# Shaping a minibinder against a Ham1 family protein

The target is a Ham1 family protein from Bacillota, or possibly one domain of it.

Target sequence: MDILVGTTNRNKVLSVESYLKGYAVNILTPDDLGLQVQIDENGKTPIENAKIKALAYYRASHIPTVAFDSGLYFLDLDDEDVRQPKTHVRRVHGKTLSDEEMIAYYGKLASQFEGRLLAAYRNGCCVVYDEKHIYTYMDNKETARAFAFYLCDKPHKLRTPGWPLDSISIDARSMKYFHDLEKDGDDVSRENSEPKEDAQQLHDYAFLRSFCIKAFHLQ

Starting binder, 66 residues: MLVRRVGYYPQGDLEAIPRLRRRARERARAADGTLQIQIQMFPGLPDDNPDPNVLVRVRVLIVSPD

Here is the predicted structure of the unmutated complex.
């Protein structure tokens, strides 16, 4: 069965390949098909954007398609609270913020919560099997709590391009800034091959894997 | 006892995630803990950005008894 991954994000393609390993599927990308699809990704929720992408690529290819998006949510607020960034984390009131403007805006918002604004990123996914069979998934608040963190109102001095909010993100369990956590990557020990079952032990991947298998009718 | 890491990797480095998972699994075993890992492209950049130098953020959570 041919399956199209509706993204140029290679890590998402690798994730789908991992989810569907052992099934009789052929994983395709827009580049494999020479697809250039114009997508107006103006949805407010991760599910809405994932659906927009999946439908656009499905209609251009007629191949069952999966797409993803994510959003930032404040877990102590109702999902429809006007302060929820959702998918518009960098866009605020119609303006695209710089990294420093994002730090200032969300830092000010965190000050309204005594510098401890509980937040998490929530994944959305859509599979278009065909026009009549469209399936969606989104992390609920309980799933998202495992990776929850606090936004604070006092920035760290370090900056990571593309990840400005990490300068005001505090790991909720250690109460350290993300920039003060131990960095992975410089251990010199050799690594053996990864067991196949590791993906099933990851918090988010077990639900996304199960969703994809069911949505593509591969059970 | 919890061990937490944040890492940033170019999305063009396709070996970074396998390498991270192996290291995190070794640390979880050493702490007699369970491994949770989150890989994100969002919120800093659009999900479909083709630039291989764009950073993927990874968070690692190891929950151990203590």
């Amino acid at each position: 069965m041919d399956i199209l991954v509706g993204t140029t994000n290679r890590n998402k393609v690798l994730s789908v390949e991992s989810y569907l390993k052992g099934y009789a599927v052929n994983i395709l990308t827009p580049d494999d098909l020479g697809l250039q699809v114009q997508i107006d990704e103006n949805g407010k929720t991760p599910i809405e954007n994932a659906k927009i992408k999946a439908l656009a690529y499905y209609r251009a290819s007629h191949i069952p398609t999966v797409a993803f998006d994510s959003g930032l949510y404040f877990l102590d607020l109702d999902d429809e609270d006007v302060r929820q960034p959702k998918t518009h984390v960098r866009r605020v009131h119609g303006k695209t913020l710089s990294d420093e403007e994002m730090i200032a805006y969300y830092g000010k918002l965190a000050s309204q919560f005594e510098g401890r604004l509980l937040a998490a990123y929530r994944n959305g996914c859509c599979v278009v099997y065909d026009e009549k069979h469209i399936y969606t998934y989104m992390d609920n608040k309980e799933t998202a709590r495992a990776f929850a963190f606090y936004l604070c109102d006092k920035p760290h001095k370090l900056r990571t391009p593309g990840w400005p909010l990490d300068s005001i993100s505090i790991d909720a369990r250690s109460m350290k800034y993300f920039h003060d956590l131990e960095k992975d990557g410089d251990d010199v020990s050799r690594e053996n091959s990864e067991p196949k079952e590791d993906a099933q032990q990851l918090h988010d991947y077990a639900f996304l894997r199960s969703f994809c298998i069911k949505a593509f009718h591969l059970q | 006892m919890l061990v937490r890491r944040v890492g940033y990797y170019p999305q063009g480095d396709l070996e970074a995630i396998p390498r991270l998972r192996r290291r995190a699994r070794e640390r979880a075993r050493a702490a007699d803990g369970t491994l949770q890992i989150q890989i994100q492209m969002f919120p800093g950049l659009p999900d479909d950005n083709p630039d291989p130098n764009v950073l993927v953020r990874v968070r690692v959570l190891i929950v151990s008894p203590d």

The site spans target helices, strands and loops, mixing aromatic residues such as Phe147, Trp163 and Phe178 with charged ones such as Asp166, Arg173 and Asp184. All structures and binding outcomes here are computed, not measured.

Each step alters the template, meaning the best design so far, initially the starting binder. Replaced residues always belong to the binder, and the partners they touch belong to the target.

## 1. Positions 22, 23 and 55

In the binder's helix, Arg22 grazes Ser193 and Glu194, and Arg23 forms a salt bridge with Asp187. On strand 3, Leu55 makes a backbone hydrogen bond to Trp163. What follows from changing arginine 22 to alanine, arginine 23 to phenylalanine and leucine 55 to proline?

Prediction: Computed binding goes down sharply, and the template stays. No reliable pose emerges. Proline may disrupt the strand and phenylalanine cannot keep the salt bridge, but the effects cannot be separated.

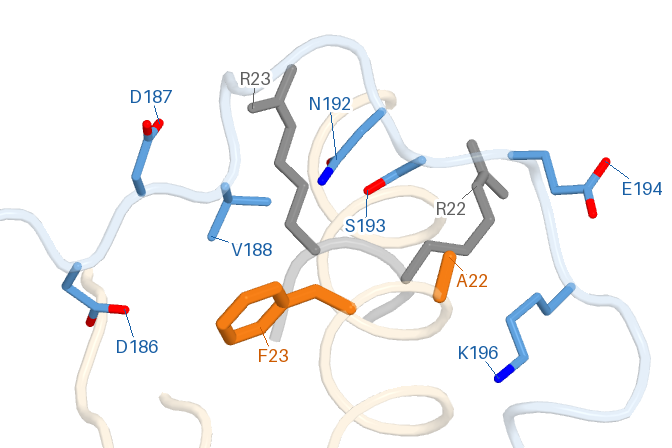
Arginine 23 to phenylalanine and arginine 22 to alanine, with old side chains gray, new ones orange and target residues, including Asp187 and Glu194, blue. Here and below, any dashes link polar atoms that lie close in one sampled model; the description keeps to bonds found in a majority of the models.

## 2. Positions 5 and 20

Arg5 on strand 1 pairs with Glu182 and Asp184, while helical Leu20 rests against Asp184. How does the binder fare with arginine 5 to leucine and leucine 20 to alanine?

Prediction: The pair is computed to be strongly unfavorable and is dropped. The binder's placement becomes uncertain, perhaps because leucine offers the acidic loop no positive charge.

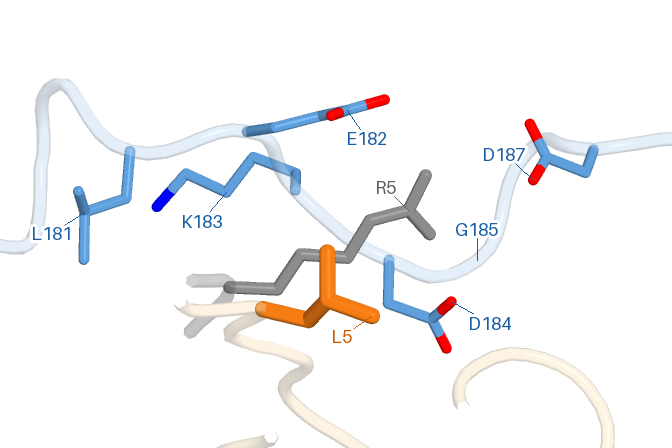
Arginine 5 to leucine, overlaid on the template's pose near target Glu182 and Asp184.

## 3. Position 11

Loop residue Gln11 brushes the target's Asn9 and Asn11. What does changing glutamine 11 to asparagine do?

Prediction: The modelled interface deteriorates greatly, so glutamine stays. No dependable pose remains, and the faint original contacts do not explain why a shorter amide costs so much.

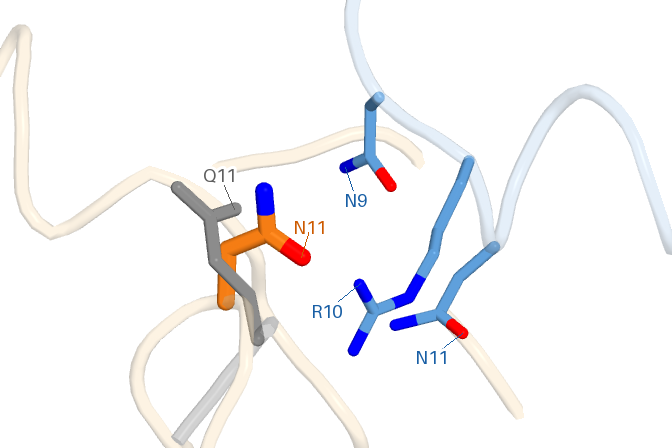
Glutamine 11 to asparagine beside target Asn9, Arg10 and Asn11.

## 4. Positions 21, 22 and 23

Along the helix, Arg21 skims Leu202, Arg22 skims Ser193 and Glu194, and Arg23 pairs with Asp187. What comes of arginine 21 to methionine, arginine 22 to glutamine and arginine 23 to tyrosine?

Prediction: Computed binding goes down steeply, and none is kept. The binder has no clear placement. Removing three positive charges near an acidic stretch of the target may be responsible.

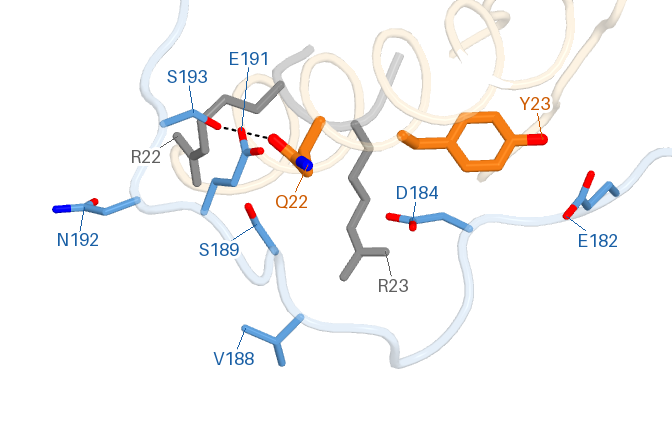
Arginine 23 to tyrosine and arginine 22 to glutamine near target Asp184, Glu191 and Ser193.

## 5. Position 22

Arg22 makes only glancing contact with Ser193 and Glu194. What is the effect of arginine 22 to valine alone?

Prediction: This replacement is computed to be highly unfavorable, and the template stands. There is no trustworthy pose to inspect. Lost charge or valine's poor fit to helices could matter more than those light contacts.

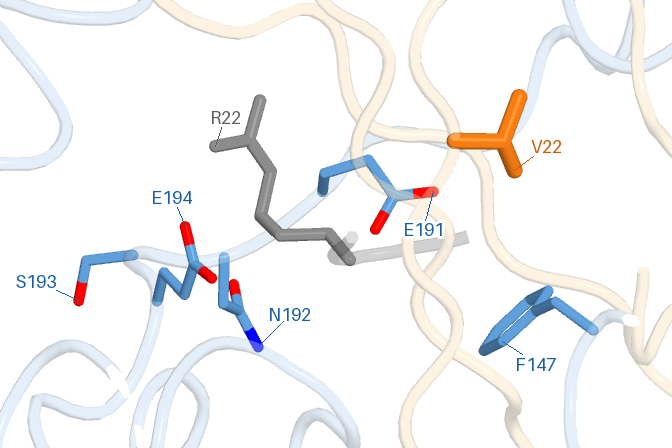
Arginine 22 to valine, overlaid on the template's pose near target Ser193 and Glu194.

## 6. Positions 22 and 49

Arg22 grazes Ser193 and Glu194, while loop residue Asn49 has no lasting partner. What happens with arginine 22 to asparagine and asparagine 49 to glutamine?

Prediction: The modelled interface deteriorates severely, leaving the pose unresolved, and both are discarded. Every variant lacking Arg22 fares badly, suggesting a role that its contacts do not reveal.

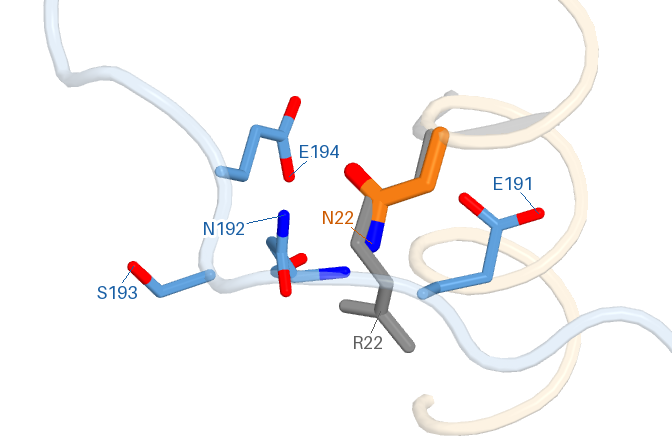
Arginine 22 to asparagine, overlaid on the template's pose near target Ser193 and Glu194.

## 7. Positions 3, 20 and 47

Val3 on strand 1 has no regular partner, and Leu20 touches Asp184. Loop residue Asp47 pairs with Lys53 and makes a backbone hydrogen bond to Asn9. What results from valine 3 to threonine, leucine 20 to lysine and aspartate 47 to proline?

Prediction: Computed binding goes far down, so the template is unchanged. The pose is uncertain. Proline removes a charge and may reshape the loop, though either other replacement could contribute.

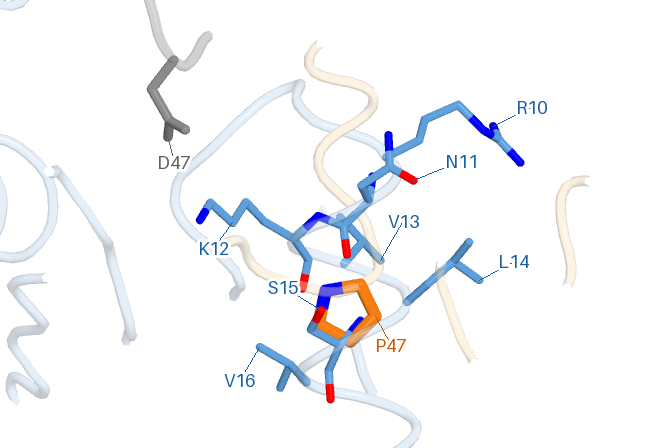
Aspartate 47 to proline, overlaid on the template's pose near target Arg10, Asn11 and Lys12.

## 8. Positions 20 and 63

Leu20 lies against Asp184, while Val63 on strand 3 makes no consistent contact. How do leucine 20 to alanine and valine 63 to glutamate perform?

Prediction: The modelled interface improves greatly, and both enter the template. Glu63 forms a salt bridge with Arg173, and Ala20 only brushes Asp184. Elsewhere, binder Arg23 loses its bridge to Asp187, and binder Asp47 nears the like-charged Glu41.

The new charge pair plausibly helps, as may having less greasy bulk beside an aspartate. Ala20's presence here also points to the loss of Arg5 as the likelier problem in step 2.

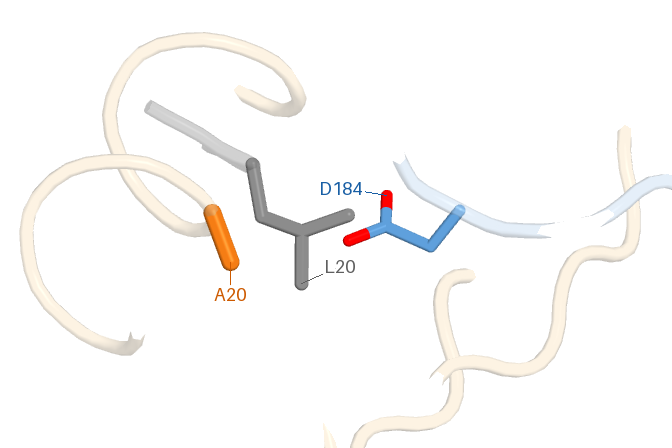
Leucine 20 to alanine beside target Asp184.

## 9. Position 4

Arg4 on strand 1 forms a salt bridge with Asp171 but also lies against the positive Arg173. Where does arginine 4 to asparagine lead?

Prediction: The change is computed to be very unfavorable, so Arg4 remains. No convincing pose is found. Reaching Asp171 with a long, positive side chain probably outweighs any repulsion from Arg173.

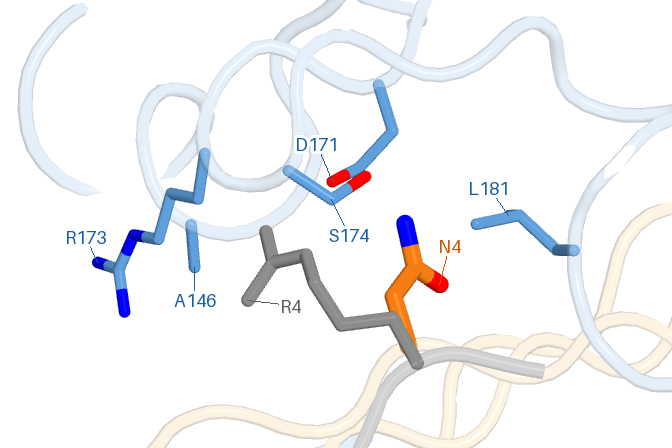
Arginine 4 to asparagine, overlaid on the template's pose near target Asp171 and Arg173.

## 10. Position 18

Pro18 sits in the helix without a stable target contact. What does proline 18 to glutamine bring?

Prediction: Computed binding goes up, and Gln18 joins the template. It packs against target Leu14, as the binder's own Leu14 now does. Binder Leu61 gains contact with Ala146, while Val6 loses a backbone hydrogen bond with Asp184. Glutamine likely offers more reach and a more regular helix, since it restores the backbone NH that proline lacks.

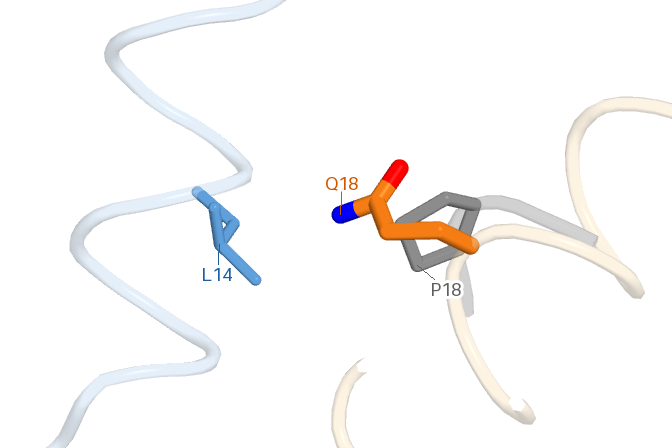
Proline 18 to glutamine beside target Leu14.

## 11. Positions 21, 36 and 42

In this template, Arg21 hydrogen-bonds to Ser15 and pairs with Asp204. Gln36 on strand 2 touches Phe147, and loop residue Phe42 contacts Val89, Met102, Trp163 and Leu165. What follows from arginine 21 to valine, glutamine 36 to alanine and phenylalanine 42 to proline?

Prediction: Together they are computed to be favorable, and all carry forward. Val21 grazes Gln201, Ala36 still meets Phe147, and Pro42 rests on Gly162 and Trp163. Binder Ile39 gains contact with Asn11, Pro43 trades Ser70 and Gly71 for Trp163, and Asp47 gains a backbone hydrogen bond to Asn9. Tyr9 loses its hydrogen bond to Asp184. Proline may hold the loop in a useful shape, but no single replacement can be credited.

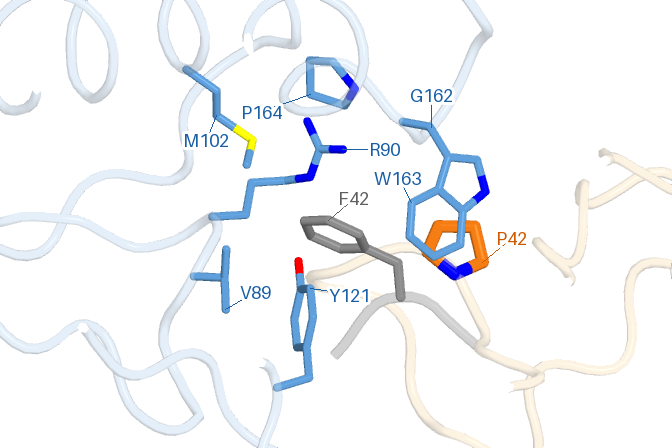
Phenylalanine 42 to proline near target Val89, Gly162 and Trp163.

## 12. Positions 4, 23 and 55

Arg4 pairs with Asp171 and touches Arg173 and Leu181, Arg23 now pairs with Asp184, and Leu55 bonds through its backbone to Trp163. How does the binder respond to arginine 4 to lysine, arginine 23 to lysine and leucine 55 to arginine?

Prediction: The modelled interface deteriorates sharply, and the template holds. Lys4 and Arg55 preserve the old contacts, but Lys23 loses the salt bridge. Binder Ile39 leaves Asn11 and Asp47 loses its bonds to Asn9, despite new packing by nearby loop residues. Charge alone seems insufficient, perhaps because lysine lacks arginine's reach and broad hydrogen-bonding head.

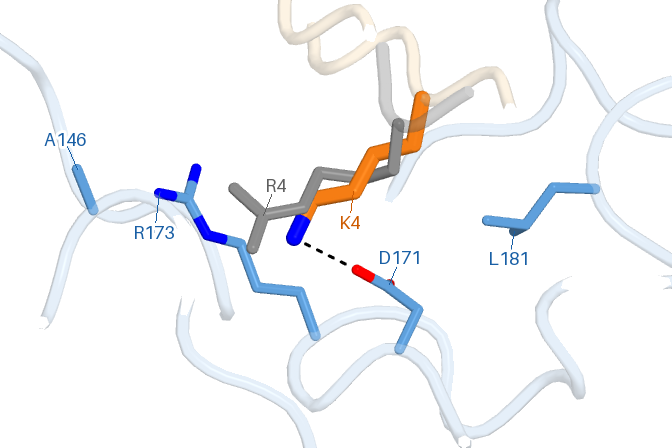
Arginine 4 to lysine near target Asp171, Arg173 and Leu181.

## 13. Positions 59 and 63

On strand 3, Arg59 lies against Phe147 and Phe178 and hydrogen-bonds to the Phe147 backbone, while Glu63 pairs with Arg173. What is expected from arginine 59 to lysine and glutamate 63 to arginine?

Prediction: Computed binding goes down, and neither is retained. Lys59 keeps the same contacts, whereas Arg63 puts positive charge beside Arg173. Turning attraction into repulsion is the likelier cause.

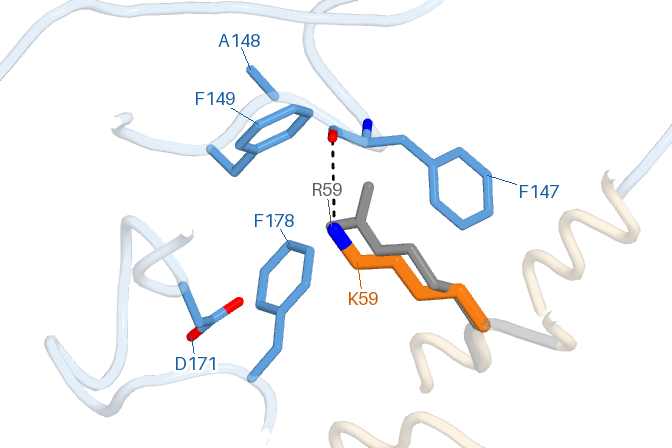
Arginine 59 to lysine near target Phe147 and Phe178.

## 14. Positions 47 and 57

Asp47 hydrogen-bonds to Thr7 and Asn9 and touches Lys12. Arg57 on strand 3 rests on Trp163 and pairs with Asp166. What do aspartate 47 to tyrosine and arginine 57 to methionine produce?

Prediction: The combination is computed to be unfavorable and is set aside. Tyr47 contacts Lys12, Phe68, Asp69 and Ser70 and makes a backbone hydrogen bond to Glu41. Met57 touches Trp163 and Phe178. The added packing apparently fails to repay the lost hydrogen bonds and salt bridge.

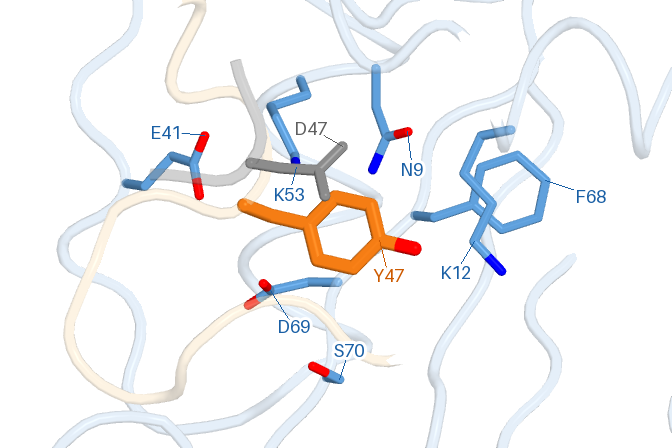
Aspartate 47 to tyrosine near target Asn9, Lys12, Phe68 and Ser70.

## 15. Positions 8, 25 and 43

Tyr8 on strand 1 sits among Thr160, Trp163 and His179 and hydrogen-bonds to Asp166. Helical Arg25 touches Gln201 and Leu202. Loop residue Pro43 meets Val89 and Trp163 and bonds through its backbone to Arg90. What happens with tyrosine 8 to glutamate, arginine 25 to isoleucine and proline 43 to isoleucine?

Prediction: Computed binding goes down heavily, so the template stays. The binder shifts, and its Arg4 loses Asp171. Glu8 pairs with Arg190 but lies near the negative Asp166, Ile25 touches Ser18, and Ile43 contacts Val89, Met102, Tyr121 and Leu165. Swapping a well-packed ring for a repelling charge may drive the shift.

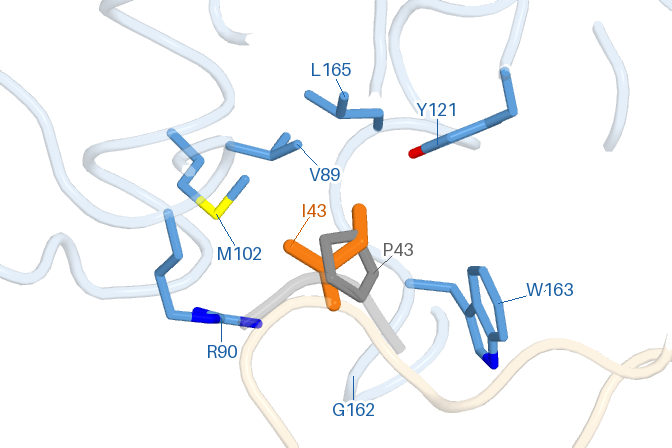
Proline 43 to isoleucine near target Val89, Met102, Tyr121 and Leu165.

## 16. Positions 33, 34 and 42

Loop residue Gly33 and strand 2 residue Thr34 lack persistent partners, while Pro42 touches Gly162 and Trp163. How do glycine 33 to methionine, threonine 34 to leucine and proline 42 to tryptophan fare?

Prediction: The modelled interface deteriorates greatly, and none is adopted. Met33 and Leu34 still find no partner. Trp42 touches Arg90 and hydrogen-bonds to the Gly162 backbone, but binder Asp47 loses its bonds to Thr7 and Asn9. The bulky ring may displace the loop, or losing glycine may strain the fold.

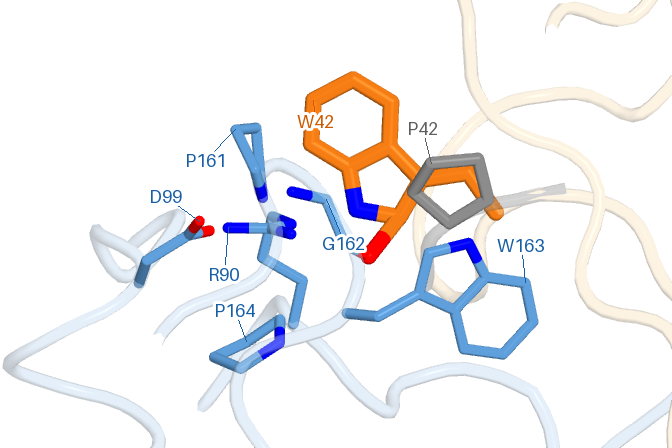
Proline 42 to tryptophan near target Arg90, Gly162 and Trp163.

## What this target wants

The best design is the template from step 11, with a confidently modelled interface and far better predicted binding than the start. It carries Gln18, Ala20, Val21, Ala36, Pro42 and Glu63.

Final sequence: MLVRRVGYYPQGDLEAIQRAVRRARERARAADGTLAIQIQMPPGLPDDNPDPNVLVRVRVLIESPD

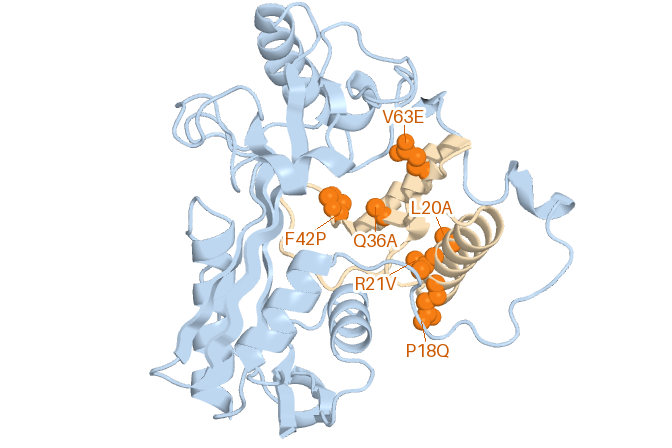
The final complex, with the target pale blue, the binder pale orange and side chains that differ from the start as orange spheres.

The predictions favor matched charges: binder Arg4 with target Asp171, Arg5 with Glu182 and Asp184, Arg23 with Asp184, Arg57 with Asp166, and Glu63 with Arg173. They also favor covering the target's aromatic residues, with binder Tyr8, Pro42 and Pro43 around Trp163, and Ala36, Arg59 and Leu61 on Phe147. The preferred binder has a small residue at 20, glutamine at 18, and aspartate at 47 to bond with target Thr7 and Asn9.

Single replacements argue for keeping binder Arg4, Gln11 and Arg22, although contacts explain only the first. Less certainly, the combined replacements argue against positive charge at 63, negative charge at 8, bulky rings at 42, proline at 47 or 55, and trading polar bonds for extra packing.